Client: The target is the acid stress chaperone HdeA from Gammaproteobacteria.

Target sequence: MKKLTLALFISGFALSAQASEYPAKCKELIDLTFEAAELQPEIKAQLGMTKEEMLKVSEDAWKTMSDADKQSALAGCKAAAEQQKQVVEALKAQKK

Starting nanobody sequence: QVQLVESGGGLVQAGGSLRLSCAASGYTSRIALRGWFRQAPGKEREGVAAMTSGSGRTLYADSVKGRFTISRDKGKNTVYLQMDSLKPEDTATYYCAAYSFGPSGLLELHWGQGTQVTVSS

Folding the sequences together gives this model.
């Protein structure tokens, strides 16, 4: 039995499956954006769809996006998620 | 930066048909969803039909199912709304709308200018 071959197969398969998924940072951004929208009606009105709809539409588009567009969107998600965390925390502080 | 231009509106008798077109330009590679909304005088803007860019899955308002069909061309730069069996209550301004990924990585909503559809009895 080839231990090395089995270990590489399992690791490669798991990494490949994760790499094909919509990025966790972009999912986090969506979650935070809708959390902020519950605290600010004007933000909610601008979104125009539910969180579940936005996630499904984003996941669908991701499957067929170019590598360049994926990299650009991921970079945006990383930066915006960081900013959105602070927005949510500030809004929660105002509501107390 | 996505720009949407509608065409194909007009006056038609009840029971007739119209085909609306929506041409997209600018950063169209990031469009995730395109669709049609309508607004009659004194009423709120309502969703009519939409199509996802990836899988091409379609969504319809209950009031138009079986009568309206959303489709797209081979190049995917234009979506169409075929409107059959038109009724006076379909009279409205019809807007093309698109959700595209913005700089933040979130979907952002863009509107066309609208095209008038008037259905007479």
């Amino acid at each position: 039995m080839k231990k090395l071959t089995l270990a590489l197969f399992i690791s490669g398969f798991a990494l490949s499956a994760q790499a094909s998924e919509y990025p966790a940072k972009c999912k986090e951004l969506i979650d935070l954006t809708f959390e902020a929208a519950e605290l600010q009606p004007e933000i909610k009105a601008q979104l125009g769809m539910t969180k579940e709809e936005m996630l499904k539409v984003s996941e669908d588009a991701w499957k067929t996006m170019s590598d360049a567009d994926k990299q650009s969107a991921l970079a945006g998600c990383k930066a915006a998620a960081e900013q959105q965390k602070q927005v949510v925390e500030a809004l929660k502080a105002q509501k107390k | 930066q996505v720009q949407l231009v509608e065409s194909g509106g007009g006056l038609v008798q009840a029971g007739g048909s119209l085909r609306l077109s929506c041409a997209a330009s600018g950063y169209t590679s990031r469009i995730a969803l395109r669709g049609w909304f309508r607004q009659a005088p004194g009423k709120e803007r309502e969703g009519v039909a939409a199509m996802t860019s990836g899988s091409g899955r379609t969504l319809y308002a209950d009031s138009v199912k079986g009568r309206f069909t959303i489709s797209r061309d081979k190049g995917k730069n234009t979506v169409y709304l075929q409107m059959d069996s038109l009724k006076p209550e379909d009279t409205a301004t019809y807007y093309c709308a698109a959700y595209s990924f913005g700089p933040s990585g979130l979907l952002e909503l863009h509107w066309g200018q609208g095209t008038q559809v008037t259905v007479s009895s």

Consultant: Every structure here, and every gain, loss or tie in binding, is computed rather than measured.

Client: Following F101S, numbering sequentially along each chain, how does the binder compare with the starting design?

Consultant: It is predicted to bind worse. Phe101 in the binder's CDR3 rests against target Ser58, Ala61 and Met65, whereas serine finds no lasting contact, probably being too small to cover that patch. The binder shifts, and its Arg30 loses a salt bridge to target Asp69. The starting design remains the running best.

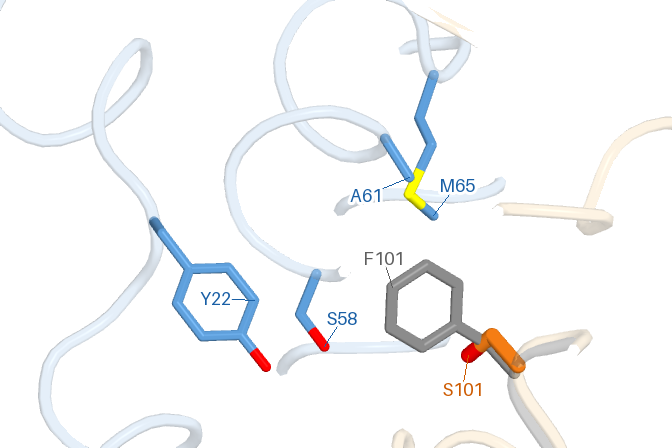
F101S, with the old side chain gray, the new one orange, and target Tyr22, Ser58, Ala61 and Met65 blue. Here and below, any dashes link polar atoms that lie close in one sampled model; the discussion ignores those that don't recur across predictions.

Client: Is the T52L, Y99R variant better, worse or the same?

Consultant: Better, by prediction, so both swaps carry forward. In CDR2, Thr52 only grazes target Asp60, while leucine lies against both Val57 and Asp60. In CDR3, Tyr99 hydrogen-bonds to the target backbone at Leu47 and Gly48 and touches Met49; arginine keeps the Leu47 bond and the Met49 contact. Neither swap can be credited alone.

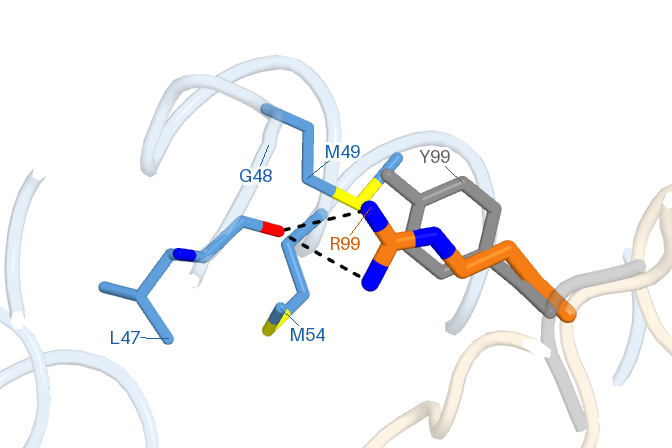
Y99R beside target Leu47, Gly48, Met49 and Met54.

Client: Summarise the binding consequence of G105W.

Consultant: Enhanced predicted binding. Gly105 in CDR3 hardly reaches target Ala73, Gly76 and Cys77. Tryptophan covers these along with Met65, Asp69 and Ser72, and the pose adjusts. Its broad ring plausibly suits a helix face left open by small side chains. Trp105 joins the running best.

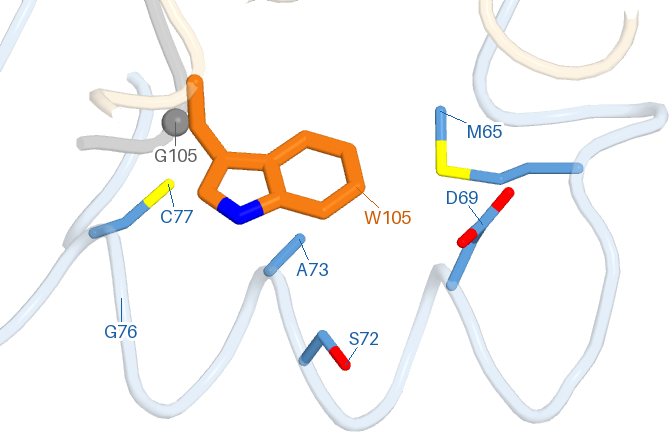
G105W with target Met65, Asp69, Ser72, Ala73, Gly76 and Cys77.

Client: Following L33F, R57S and L109I, how does the binder compare with the running best?

Consultant: It is predicted to bind far worse. Leu33 in CDR1 sits against target Val57, while binder Arg57 and Leu109 have no stable partners. The variant cannot be placed reliably, so its contacts are unknown. Crowding by phenylalanine is one possibility, but the swaps are not separated.

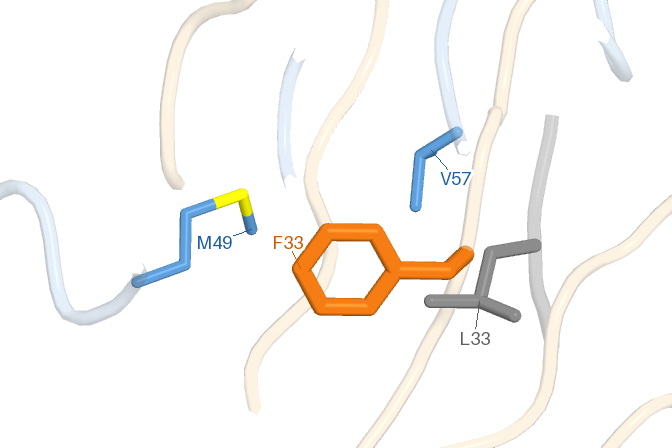
L33F near target Met49 and Val57.

Client: Is the R57M, F101L, L106H variant better, worse or the same?

Consultant: Far worse in the prediction, with no trustworthy pose. Besides replacing Arg57 in CDR2, it alters two CDR3 contacts: the Phe101 ring, and Leu106 against target Leu29, Ile30 and Thr33. Shrinking one hydrophobic side chain and making the other more polar could both cost packing.

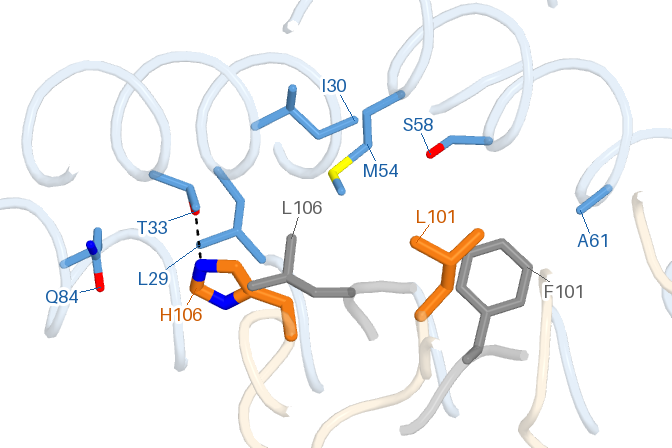
L106H and F101L with target residues including Leu29, Ile30, Thr33, Ser58 and Ala61.

Client: Summarise what L52E does to binding.

Consultant: Predicted binding is about unaltered. Glutamate gives up leucine's contact with target Val57 and lies against the similarly charged Asp60. The pose moves, also bringing binder Arg57 near target Lys56. Both pairings look repulsive, so the contacts do not explain the tie. Leu52 stays.

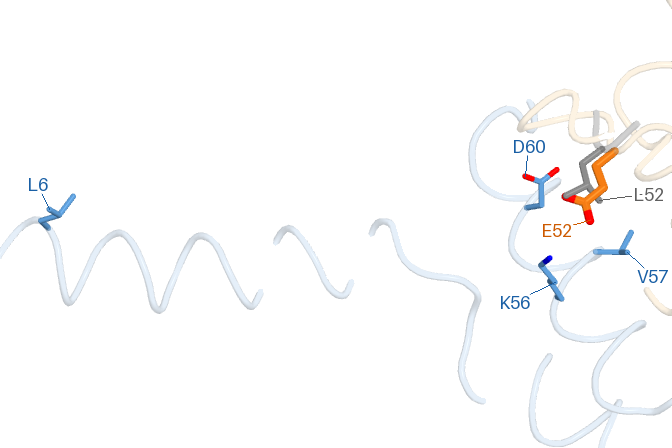
L52E beside target Leu6, Lys56, Val57 and Asp60.

Client: Following R30H, S104A and L107Q, how does the binder compare?

Consultant: It is expected to bind far worse, and no dependable pose emerges. In the running best, Arg30 pairs with target Asp69, Ser104 skims target Leu29 and Ala80, and Leu107 nestles against target Met54 and Val57. Mostly neutral histidine is a poor salt-bridge partner, and glutamine is polar for a greasy patch. Either might contribute.

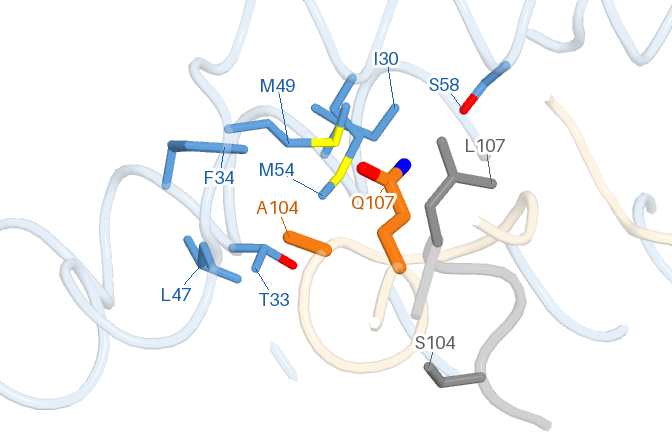
L107Q and S104A, laid onto the earlier design's pose, with target residues including Ile30, Met49 and Met54.

Client: Is S29Y better, worse or the same as the running best?

Consultant: Worse, as modelled. Ser29 in CDR1 hydrogen-bonds to target Asp69, while tyrosine merely leans on it. The short side chain apparently places its hydroxyl where the carboxylate can use it, and ring contact seems a poor substitute.

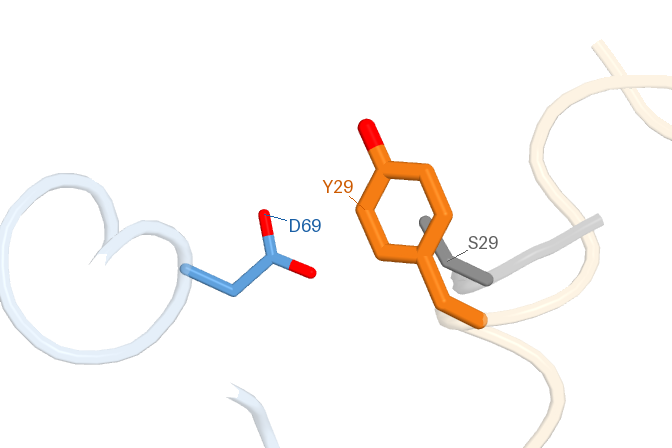
S29Y next to target Asp69.

Client: Summarise the binding consequence of L52R with W105G.

Consultant: Reduced predicted binding. Binder Arg52 touches target Asp60 without forming a salt bridge, and the Val57 contact goes. Binder Gly105 only brushes target Tyr22, Ala73 and Cys77. In the shifted pose, binder Arg30 gains a hydrogen bond to target Ser72. Losing tryptophan is the likelier cause, since adding it alone helps.

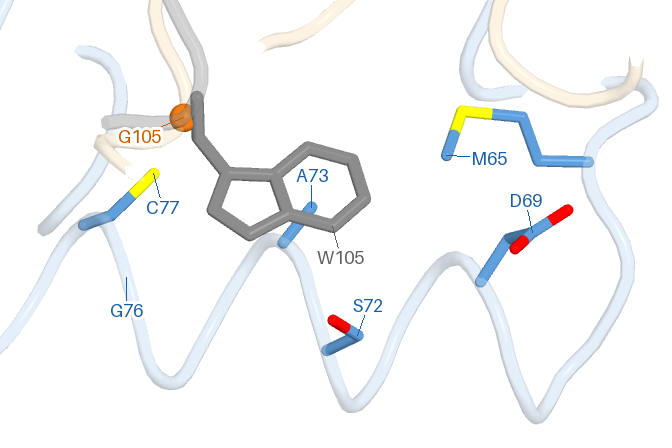
W105G with target Met65, Asp69, Ser72, Ala73, Gly76 and Cys77.

Client: Following S55N and W105G, how does the binder compare?

Consultant: It is predicted to bind far worse. Asn55 in CDR2 keeps serine's backbone and side-chain hydrogen bonds to target Asp60. However, the tryptophan packing disappears, the binder moves, and its Arg99 loses a bond to the target's Gly48 backbone that is present in the running best. The missing ring probably matters, though a cost from asparagine cannot be excluded.

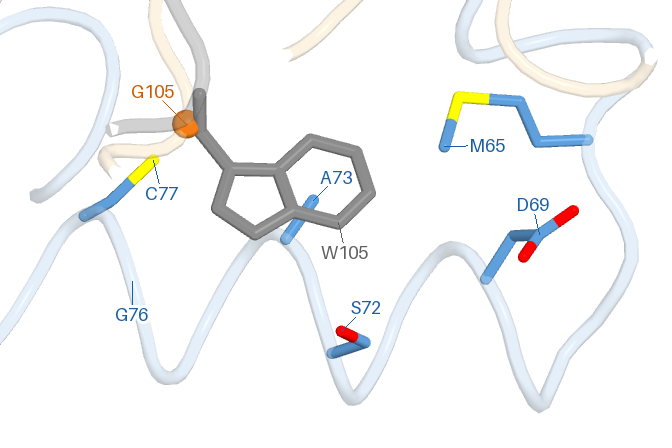
W105G facing target residues including Met65, Ser72, Ala73 and Gly76.

Client: Is the F101E variant better, worse or the same?

Consultant: Far worse, by prediction, with no credible placement on the target. The swap puts a charge where the binder's ring covers target Ser58, Ala61 and Met65. Together with F101S, it suggests that this patch needs nonpolar bulk.

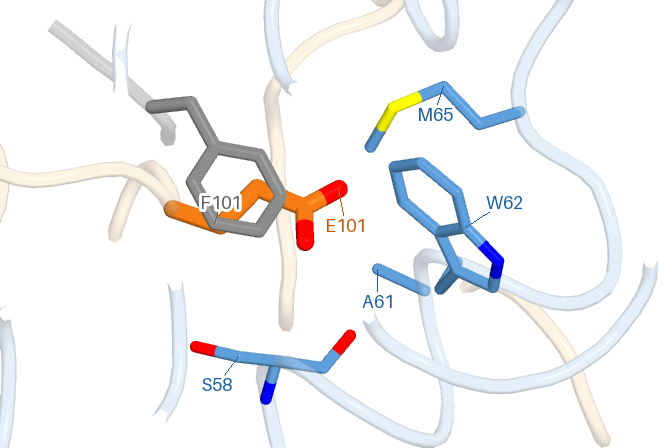
F101E, laid onto the earlier design's pose, with target Ser58, Ala61, Trp62 and Met65.

Client: Summarise the effect of L106I with L109Y.

Consultant: Greatly reduced predicted binding, and the pose is too uncertain to read. Isoleucine branches closer to the backbone than leucine and may fit target Leu29, Ile30 and Thr33 poorly. Alternatively, binder Leu109 may support CDR3 without steadily touching the target. Both variants that change it fare badly, but neither isolates it.

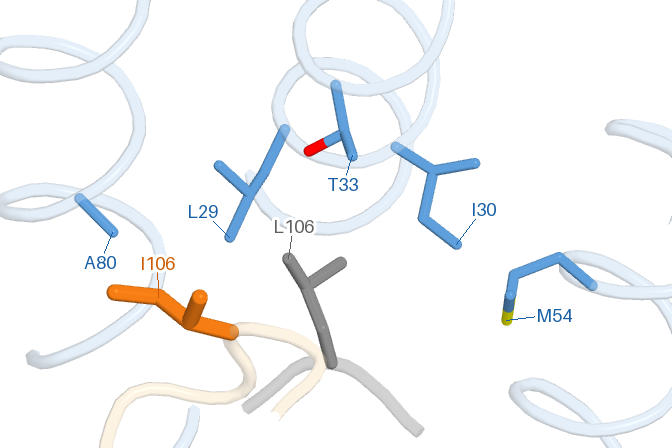
L106I among target Leu29, Ile30, Thr33, Met54 and Ala80.

Client: Following G54H and S55Y, how does the binder compare with the running best?

Consultant: It is computed to bind far worse. Gly54 and Ser55 in CDR2 both make backbone hydrogen bonds to target Asp60, and the serine side chain bonds to it too. These all vanish as the pose shifts. Binder His54 instead rests on target Asp60, Lys63 and Thr64, and binder Tyr55 on Lys63. Added bulk probably stops the loop from cradling the carboxylate.

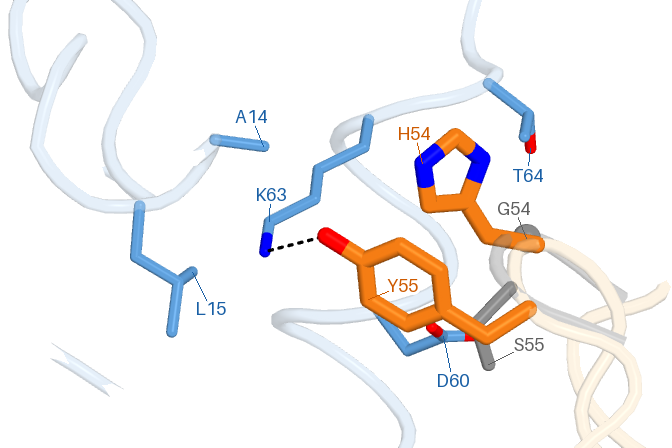
G54H and S55Y with target residues including Asp60, Lys63 and Thr64.

Client: Is the L52A, L59I variant better, worse or the same?

Consultant: About the same, as predicted. Binder Ala52 loses target Val57 and scarcely meets Asp60, while CDR2 position 59 has no lasting contact as leucine or isoleucine. As with L52E, the Leu52 packing appears dispensable. The running best is unchanged.

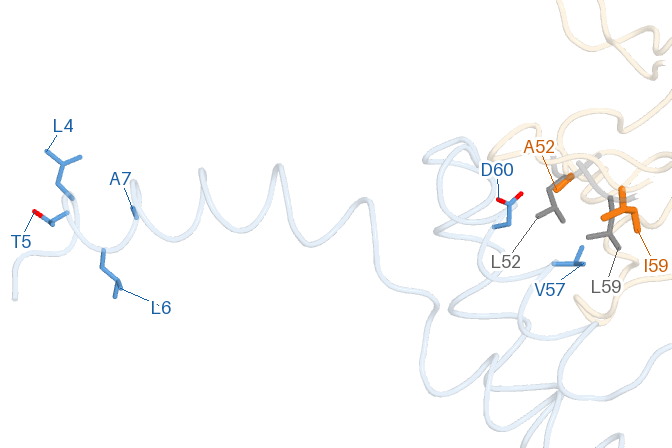
L59I and L52A with target residues including Leu6, Val57 and Asp60.

Client: Summarise the binding consequence of R99I.

Consultant: Sharply reduced predicted binding. Binder Arg99 hydrogen-bonds to the target backbone at Leu47 and Gly48 and lies along Met49. Isoleucine holds none of these contacts, and the pose changes. Tyrosine and arginine both offer reach and a hydrogen-bond donor, which this target loop seems to need.

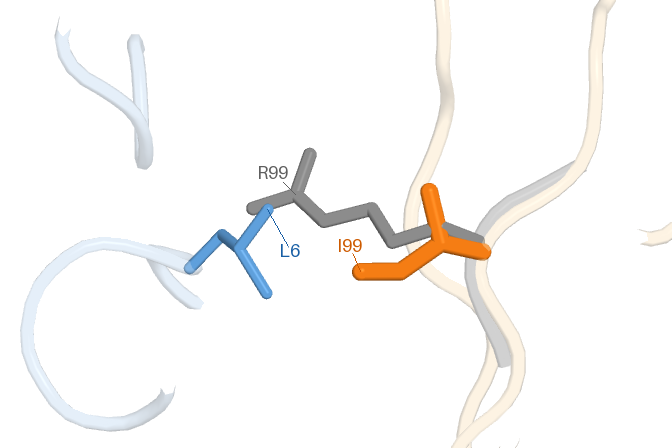
R99I, with the old binder laid onto the new pose, and target Leu6.

Client: Following L59Y, P103A and S104N, how does the binder compare?

Consultant: It is predicted to bind better, and all three swaps carry forward. Unlike leucine, Tyr59 in CDR2 settles against target Phe9, Ile10 and Phe13, a hydrophobic helix face that suits a ring. In CDR3, Ala103 has no steady contact, like proline, and Asn104 skims target Leu29 and Ala80, like serine. Tyrosine offers the visible explanation, but the other swaps could affect loop shape, so the credit is unresolved.

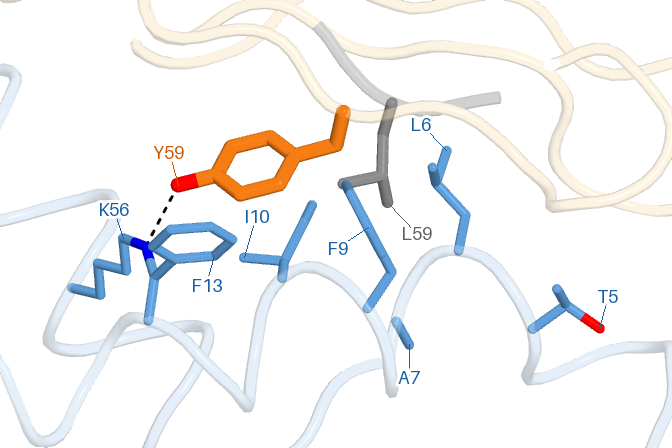
L59Y with target residues including Phe9, Ile10 and Phe13.

Client: Which design is best overall?

Consultant: The one carrying T52L, L59Y, Y99R, P103A, S104N and G105W. It has a confidently modelled interface and is predicted to bind far better than the start.

Its sequence: QVQLVESGGGLVQAGGSLRLSCAASGYTSRIALRGWFRQAPGKEREGVAAMLSGSGRTYYADSVKGRFTISRDKGKNTVYLQMDSLKPEDTATYYCAARSFGANWLLELHWGQGTQVTVSS

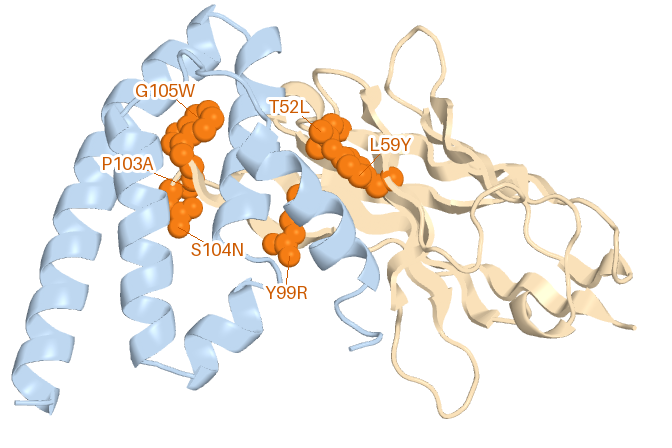
The whole final complex, with the target pale blue, the binder pale orange, and side chains that differ from the start as orange spheres.

Client: What does this target want from a binder?

Consultant: The predictions favor a hydrophobic CDR3 against the target's helices. The clearest cases are Phe101, on target Ser58, Ala61 and Met65, and Trp105, over target Ala73 and Gly76. Binder Leu33, Leu106 and Leu107 add nonpolar packing, and Tyr59 extends it to target Phe9 and Phe13, though their support comes from combined swaps.

They also favor well-placed polar groups: a long donor such as Arg99 for the target's Leu47 and Gly48 backbone, Ser29 and Arg30 for target Asp69, and compact Gly54 and Ser55 for target Asp60. Binder position 52 is tolerant.

On the binder, they argue against a small polar or acidic residue at 101, glycine at 105, isoleucine at 99, and bulky rings that displace hydrogen bonds at 29 or at 54 and 55 together.